Substitutions in a minibinder against a Mycoplasma single-strand binding protein

A lone tryptophan lay among the strands that formed the binding site on the target, a single-strand binding family protein from Mycoplasma feriruminatoris. All structures and outcomes were computed rather than measured, with the effect of each substitution inferred from a predicted complex.

Target sequence: MNSITLIGQIQGNARLIDTSKDKTINFYEFILKVPRENHIKGEQEYDYFVIKHMINVLQEKFNLYDKTTIVVQGTIESHLFDDNIRSAEYDVWVEKIIYLTTRKTTQ

Starting 78-residue minibinder: GVEEEGREFLASLRAQGITNPSAISQLAYERFKNKSIPELEKLIAVMAEYQKDPKYADRAEVVGNMLARLLFEAQKRQ

Predicted starting complex, target first:
């Protein structure tokens, strides 16, 4: 078991990348822009995390808009490449989101 | 039925004071990973109902999110 907590701002509206056969589950992917605590003088650095979230339409309305500040509580999963034992990709899956801003910026 | 199993699972998590999302998610995975597509659909409906009850809302959200992943993957394997 692992646990990850990220606080940051959504960069670009979440993209619908797939739906279940019965269309009750929407699979979203978005970028979370997280300020890095380790500063070099005069520059703010950011980490960019690709976040995956499956939303059942009965449980949650879509609210993953550009510039929304959220807390993601989730898990990280790794995938080894078939041909490369020293390289992995990582997926961040949402277990719970806390919205810290609740309005979409008009523009 | 499976709906009662879902309610009992939520009640057990509350009774044991389990609040950590990763723990809830892992327990839900182990409990429900072998359920059929119709069973997963019923469980999701239960979680959507209990998400409206303040006593269970946070736990039901997390369980529902794991069930959505299980259902999506089960339908993909057909």
């Amino acid at each position: 078991m692992n646990s990850i907590t990220l606080i940051g701002q959504i960069q670009g509206n979440a993209r619908l990348i797939d739906t279940s056969k019965d269309k009750t589950i929407n699979f979203y992917e978005f970028i979370l822009k997280v300020p890095r605590e380790n500063h070099i003088k005069g520059e703010q650095e950011y980490d960019y995390f690709v976040i995956k979230h499956m939303i059942n339409v009965l449980q949650e309305k879509f609210n993953l808009y550009d510039k929304t500040t959220i807390v993601v509580q989730g898990t990280i999963e790794s995938h080894l490449f078939d041909d490369n034992i020293r390289s992995a990709e990582y997926d961040v899956w949402v277990e719970k989101i806390i919205y810290l801003t609740t309005r979409k910026t008009t523009q | 039925g499976v709906e009662e199993e879902g309610r009992e699972f939520l009640a057990s998590l509350r009774a044991q004071g389990i609040t950590n999302p990763s723990a809830i998610s892992q327990l839900a995975y182990e409990r429900f990973k072998n359920k059929s597509i119709p069973e997963l659909e019923k469980l999701i409906a239960v979680m959507a109902e209990y998400q409206k009850d303040p006593k269970y809302a946070d736990r039901a959200e997390v369980v529902g999110n794991m069930l959505a992943r299980l259902l999506f993957e089960a339908q993909k394997r057909q």

In the starting model, binder helix 4 placed R69 against that tryptophan, W93, and F72 against target I25, F27 and M54. Helix 2 met the target's N-terminus and E95, while helix 3 ran past target N56 and Q59.

Introduced into the starting design, Q51H+N65W+F72N produced a large predicted loss in binding. Binder Q51 had hydrogen-bonded to target Q59, and N65 to the backbone of target E95, while F72 had covered a largely nonpolar patch. The variant could not be placed reliably on the target. Loss of the aromatic ring was a plausible cause, although this step did not isolate it.

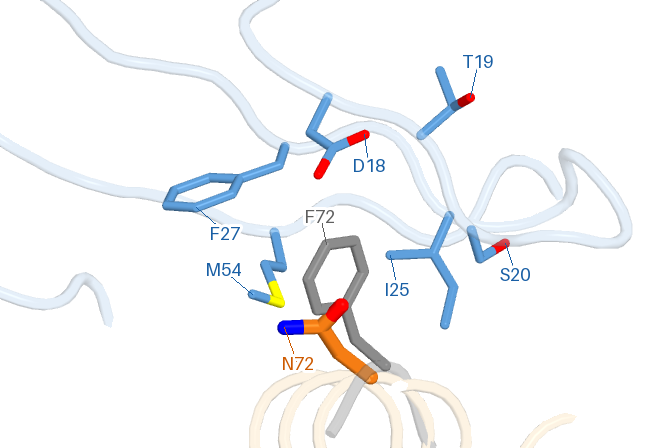
F72N, laid onto the earlier design's pose, with the old side chain gray, the new one orange and target D18, T19, S20, I25, F27 and M54 blue. Each close-up shows one of several predicted models, with close polar atoms joined by dashes; the discussion ignores those that don't recur across predictions.

With E61D, predicted binding persisted essentially unchanged, and the starting design remained the running best. On helix 4, E61 had rested against target K96. The shorter aspartate gave up that contact and made a backbone hydrogen bond to target Q59, but stayed near the like charge of target E60.

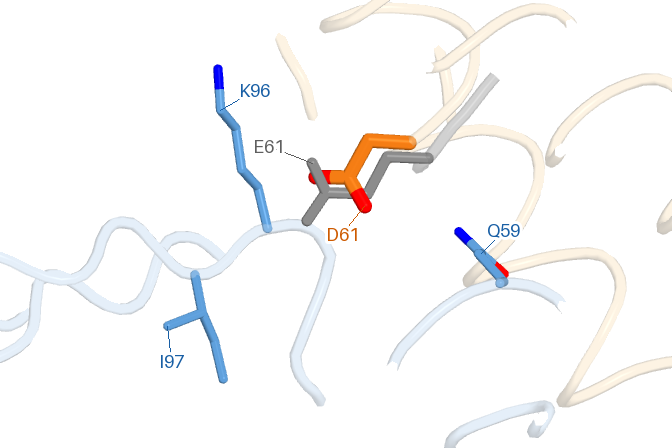
E61D with target Q59, K96 and I97.

The A68L variant was predicted to be a stronger binder than the running best and replaced it. Alanine at this helix 4 position had reached only target I25, whereas leucine also reached M54, I55 and N56. The larger nonpolar side chain probably filled spare room, outweighing the loss of helix 3 contacts with target N56 and L58.

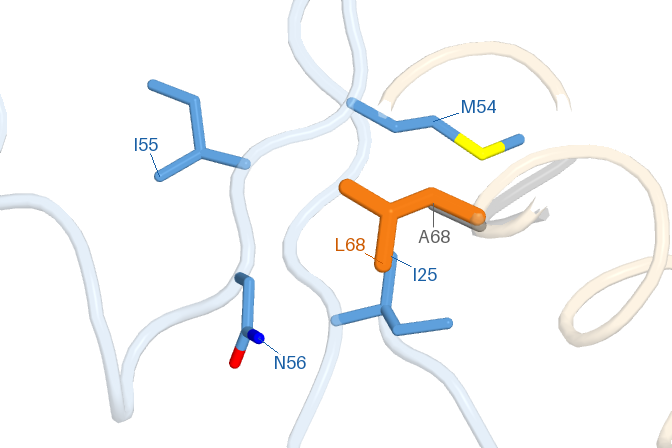
A68L with target I25, M54, I55 and N56.

F72Q greatly weakened predicted binding and was discarded. The phenyl ring had lain across target D18, T19, S20, I25, F27 and M54, and with glutamine no dependable complex emerged. This substitution isolated the importance of position 72, suggesting that a flexible, polar amide could not replace a broad hydrophobic face.

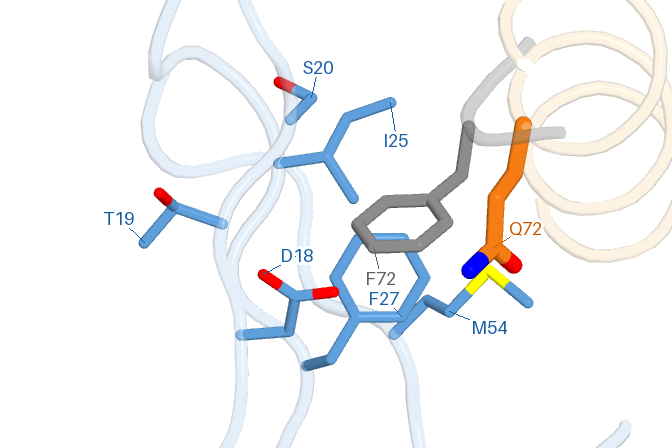
F72Q with target residues including I25, F27 and M54.

Introduced into the running best, I44Y+A48I+F72T produced a large loss in modelled binding. On helix 3, I44 had grazed target N56 and A48 had sat against target Q59. The variant's position was too uncertain to assign new contacts. Removing F72 may have sufficed, though the bulkier helix 3 residues could have contributed.

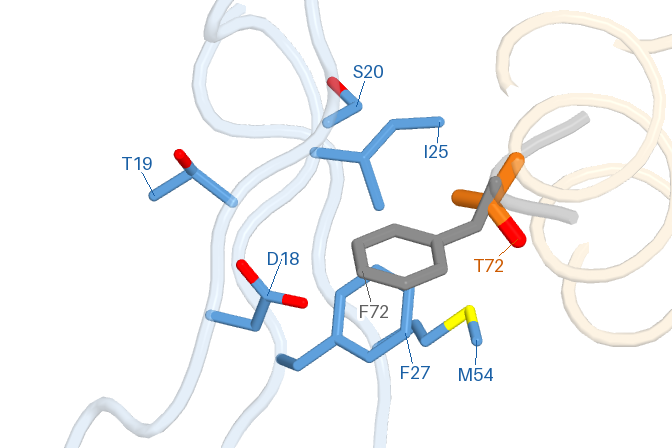
F72T with target residues including I25, F27 and M54.

With E41R, predicted binding improved, and the substitution was carried forward alongside A68L. The helix 3 glutamate had stood near another acid, target D22, and arginine turned that likely repulsion into a salt bridge. Binder Q75 also gained packing against D22 and a hydrogen bond to its backbone, so the benefit may have extended to a better hold on this target loop.

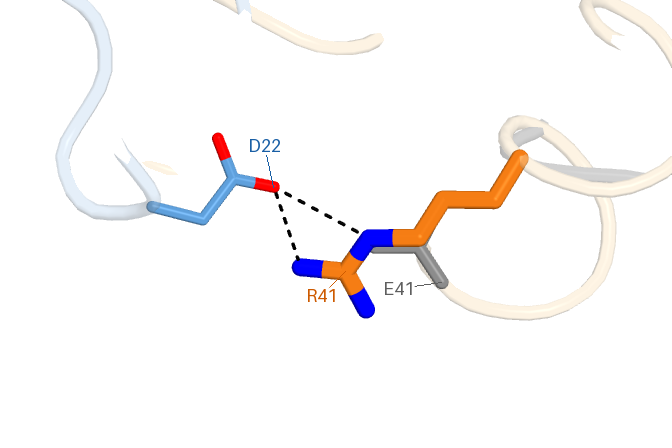
E41R with target D22.

The P21Y+E61W+Q75H variant was predicted to be a far weaker binder than the running best. Binder P21 had contacted target Q73, E61 had met target K96 and the I97 backbone, and Q75 had hydrogen-bonded to target K21 and D22. With aromatic rings at these positions on helices 2 and 4, no reliable arrangement was found, and the loss could not be assigned to any one of them.

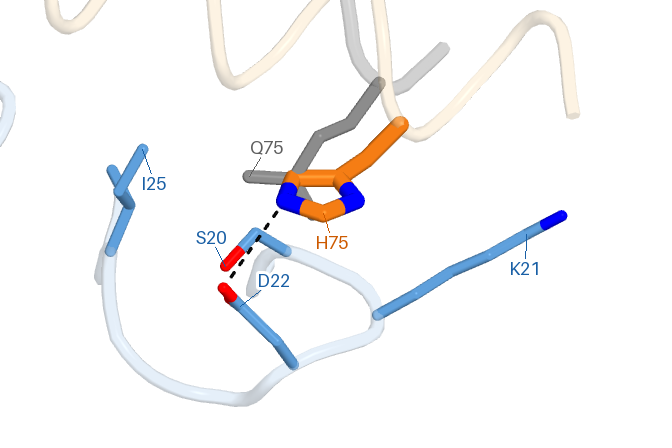
Q75H with target S20, K21, D22 and I25.

R69H weakened predicted binding and was not retained. Arginine had lain along target M54 and W93 while forming a salt bridge with target E77. Histidine, shorter and mostly neutral, only brushed M54 and W93 and lost the bridge, suggesting that reach and charge were useful here.

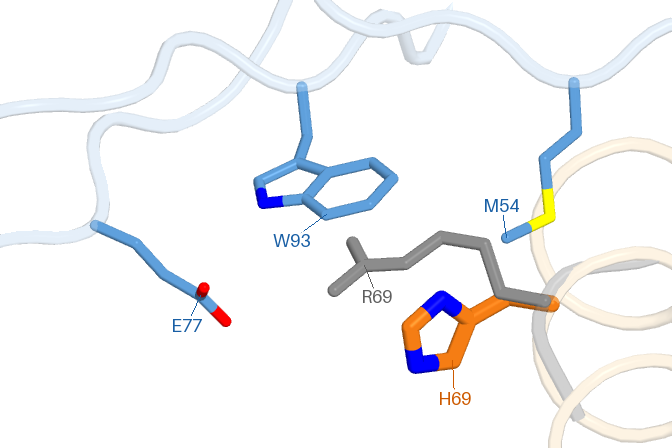
R69H with target M54, E77 and W93.

Introduced into the running best, S22K+Q26M+F72W produced a large loss in computed binding. On helix 2, K22 exchanged serine's side-chain hydrogen bonds to target S3 and E95 for a hydrogen bond to T75 and a salt bridge with E95. Binder M26 settled more fully against target M1, and W72 touched the same residues as phenylalanine had. These apparently reasonable contacts did not explain the loss.

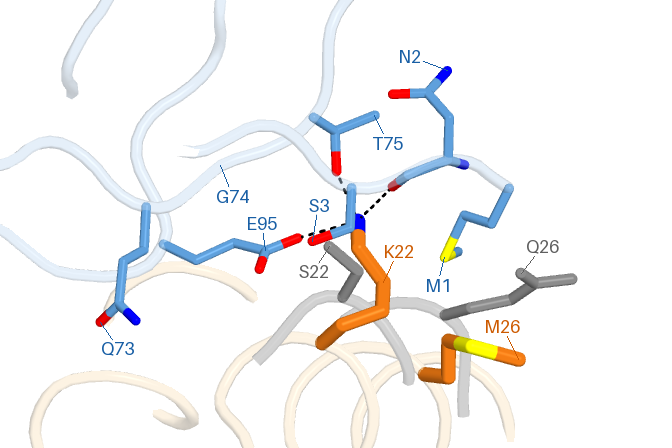
S22K and Q26M with target residues including M1, S3, T75 and E95.

For A23E+K35A+Q51R, predicted binding improved, and all three substitutions entered the running best. On helix 3, R51 replaced a hydrogen bond to target Q59 with a salt bridge to target E60. On helix 2, E23 rested against target M1, which alanine had scarcely reached, while binder loop position 35 had no persistent contact before or after. The new charge pair was a plausible explanation, but its share was not isolated.

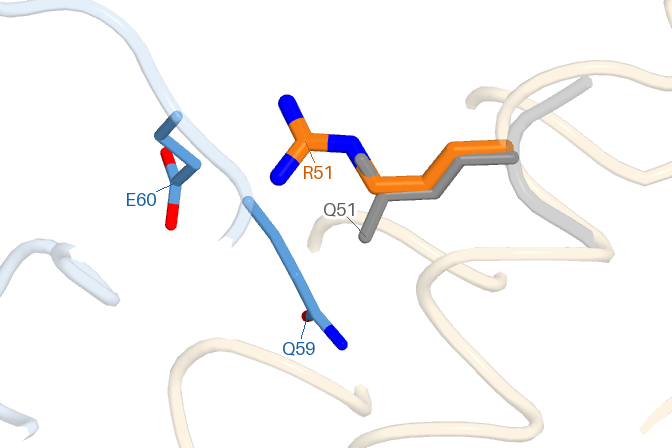
Q51R with target Q59 and E60.

The I44S variant was about equal to the running best in predicted binding and was not adopted. Isoleucine had only skimmed target N56, and serine made similarly faint contact with N56 and Q59. This helix 3 position apparently contributed little at this stage.

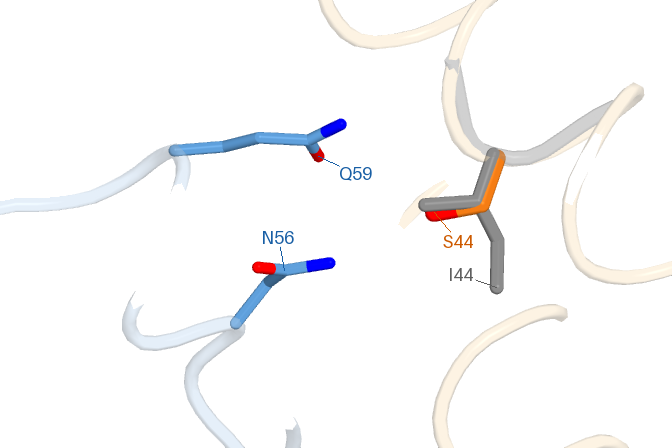
I44S with target N56 and Q59.

R51Q+M66K+R69K weakened predicted binding. Binder position 51 gave up its salt bridge with target E60 and returned to hydrogen bonding with Q59. On helix 4, K69 preserved arginine's contacts with target M54, W93 and E77, and position 66 remained without a stable target partner. The lost bridge fitted the earlier gain, although either lysine could also have been costly.

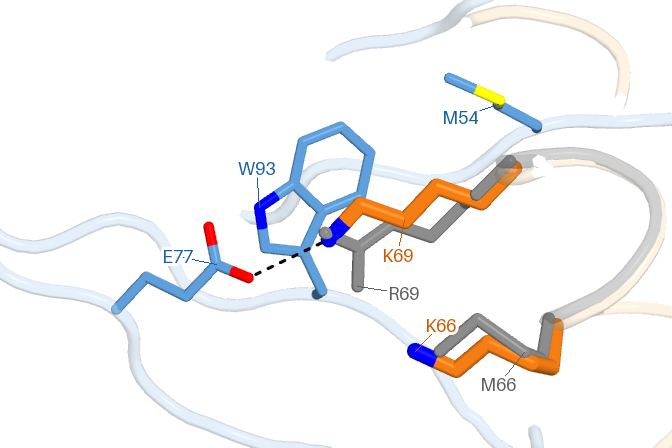
R69K and M66K with target M54, E77 and W93.

Introduced into the running best, E23L+L71F+Q75D produced a large predicted loss in binding. Binder L23 still met target M1, and F71 on helix 4 still met target I25. Binder D75 contacted target S20 and K21 but lost glutamine's hold on D22, perhaps because the two acids repelled each other. A new salt bridge from binder K76 to target D18 did not rescue the combination.

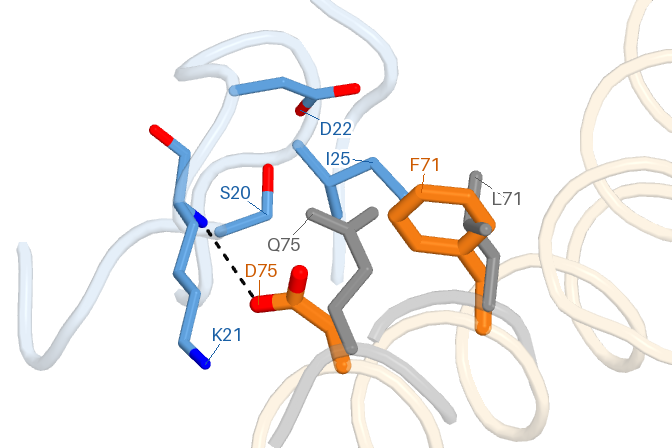
Q75D and L71F with target S20, K21, D22 and I25.

With V62K, predicted binding deteriorated sharply relative to the running best. Lysine at this helix 4 position lay against target E95, as valine had, but formed no salt bridge. Binder S22 lost hydrogen bonds to target S3 and E95 and its contact with M1, although it gained packing on N2 and binder S25 bonded to E95. The long, charged side chain thus appeared to disturb the neighbouring polar network of helix 2.

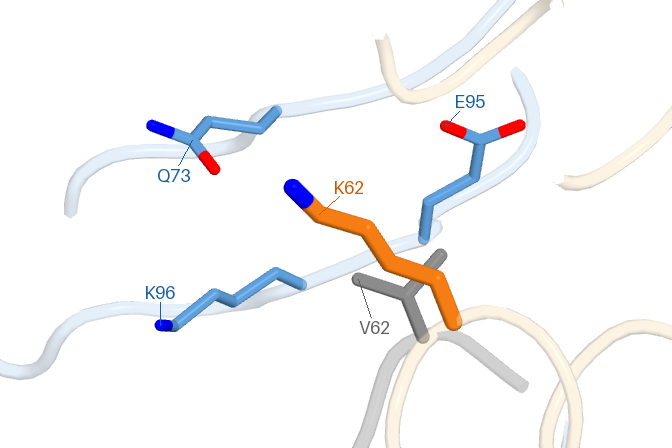
V62K with target Q73, E95 and K96.

The D58E variant was essentially no different from the running best in predicted binding and was not kept. Glutamate on helix 4 retained the salt bridge with target K96 without aspartate's packing, suggesting that either acid could serve.

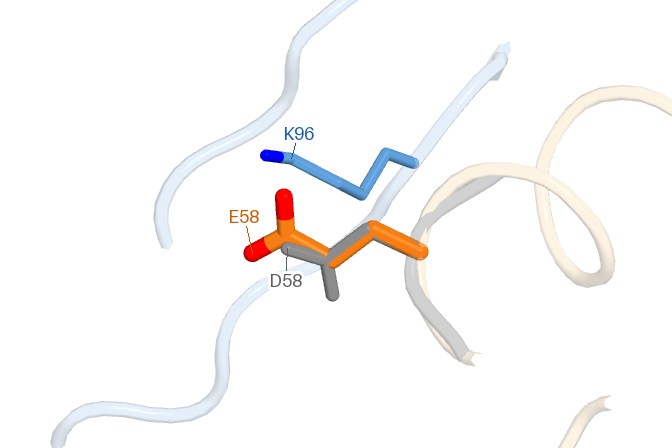
D58E with target K96.

A11R had no appreciable effect on predicted binding. Neither residue at this helix 1 position made lasting contact with the target, and the running best stood.

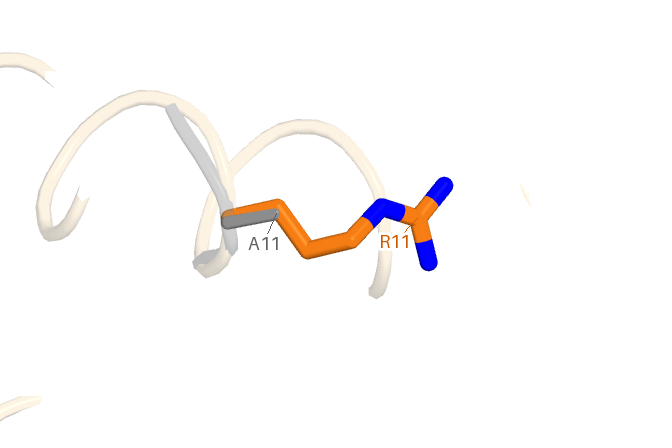
A11R, with no target residue near enough to be drawn.

The overall best design carried A23E+K35A+E41R+Q51R+A68L. Its interface was modelled with confidence, and it was predicted to bind far better than the starting design.

Final sequence: GVEEEGREFLASLRAQGITNPSEISQLAYERFKNASIPELRKLIAVMAEYRKDPKYADRAEVVGNMLLRLLFEAQKRQ

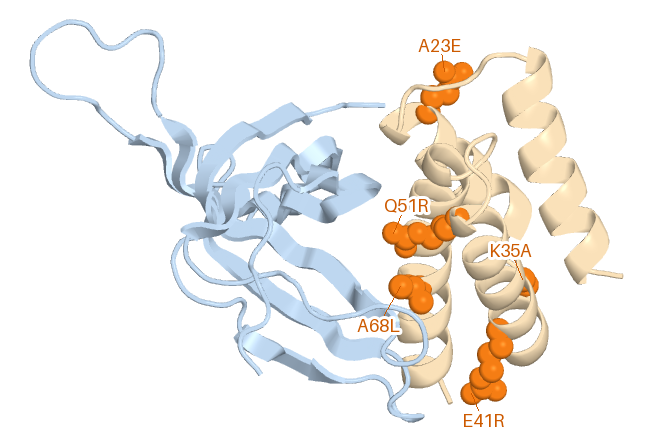
The whole final complex, with the target pale blue, the binder pale orange and the side chains that differ from the start as orange spheres.

The predictions favored a hydrophobic centre on binder helix 4, with phenylalanine at 72 over target I25, F27 and M54, and leucine at 68 extending to target I55 and N56. Around it they favored long, basic side chains facing acids: binder R41 with target D22, R69 with target E77 beside W93 and, less certainly, R51 with target E60. The best design also kept small, polar S22 and compact V62 at target E95, neutral Q75 at the target K21–D22 loop, and an acid at 58 facing target K96. Binder positions 11 and 44 tolerated A11R and I44S without benefit.

The substitutions most clearly disfavored were glutamine at binder position 72, histidine at 69 and lysine at 62, despite the acid beside it. Every other replacement of F72, including tryptophan, and both replacements of Q75 also accompanied large predicted losses, though only in combinations. Overall, the predictions favored filling nonpolar space and matching peripheral charges while leaving the phenylalanine and the hydrogen bonds around target E95 intact.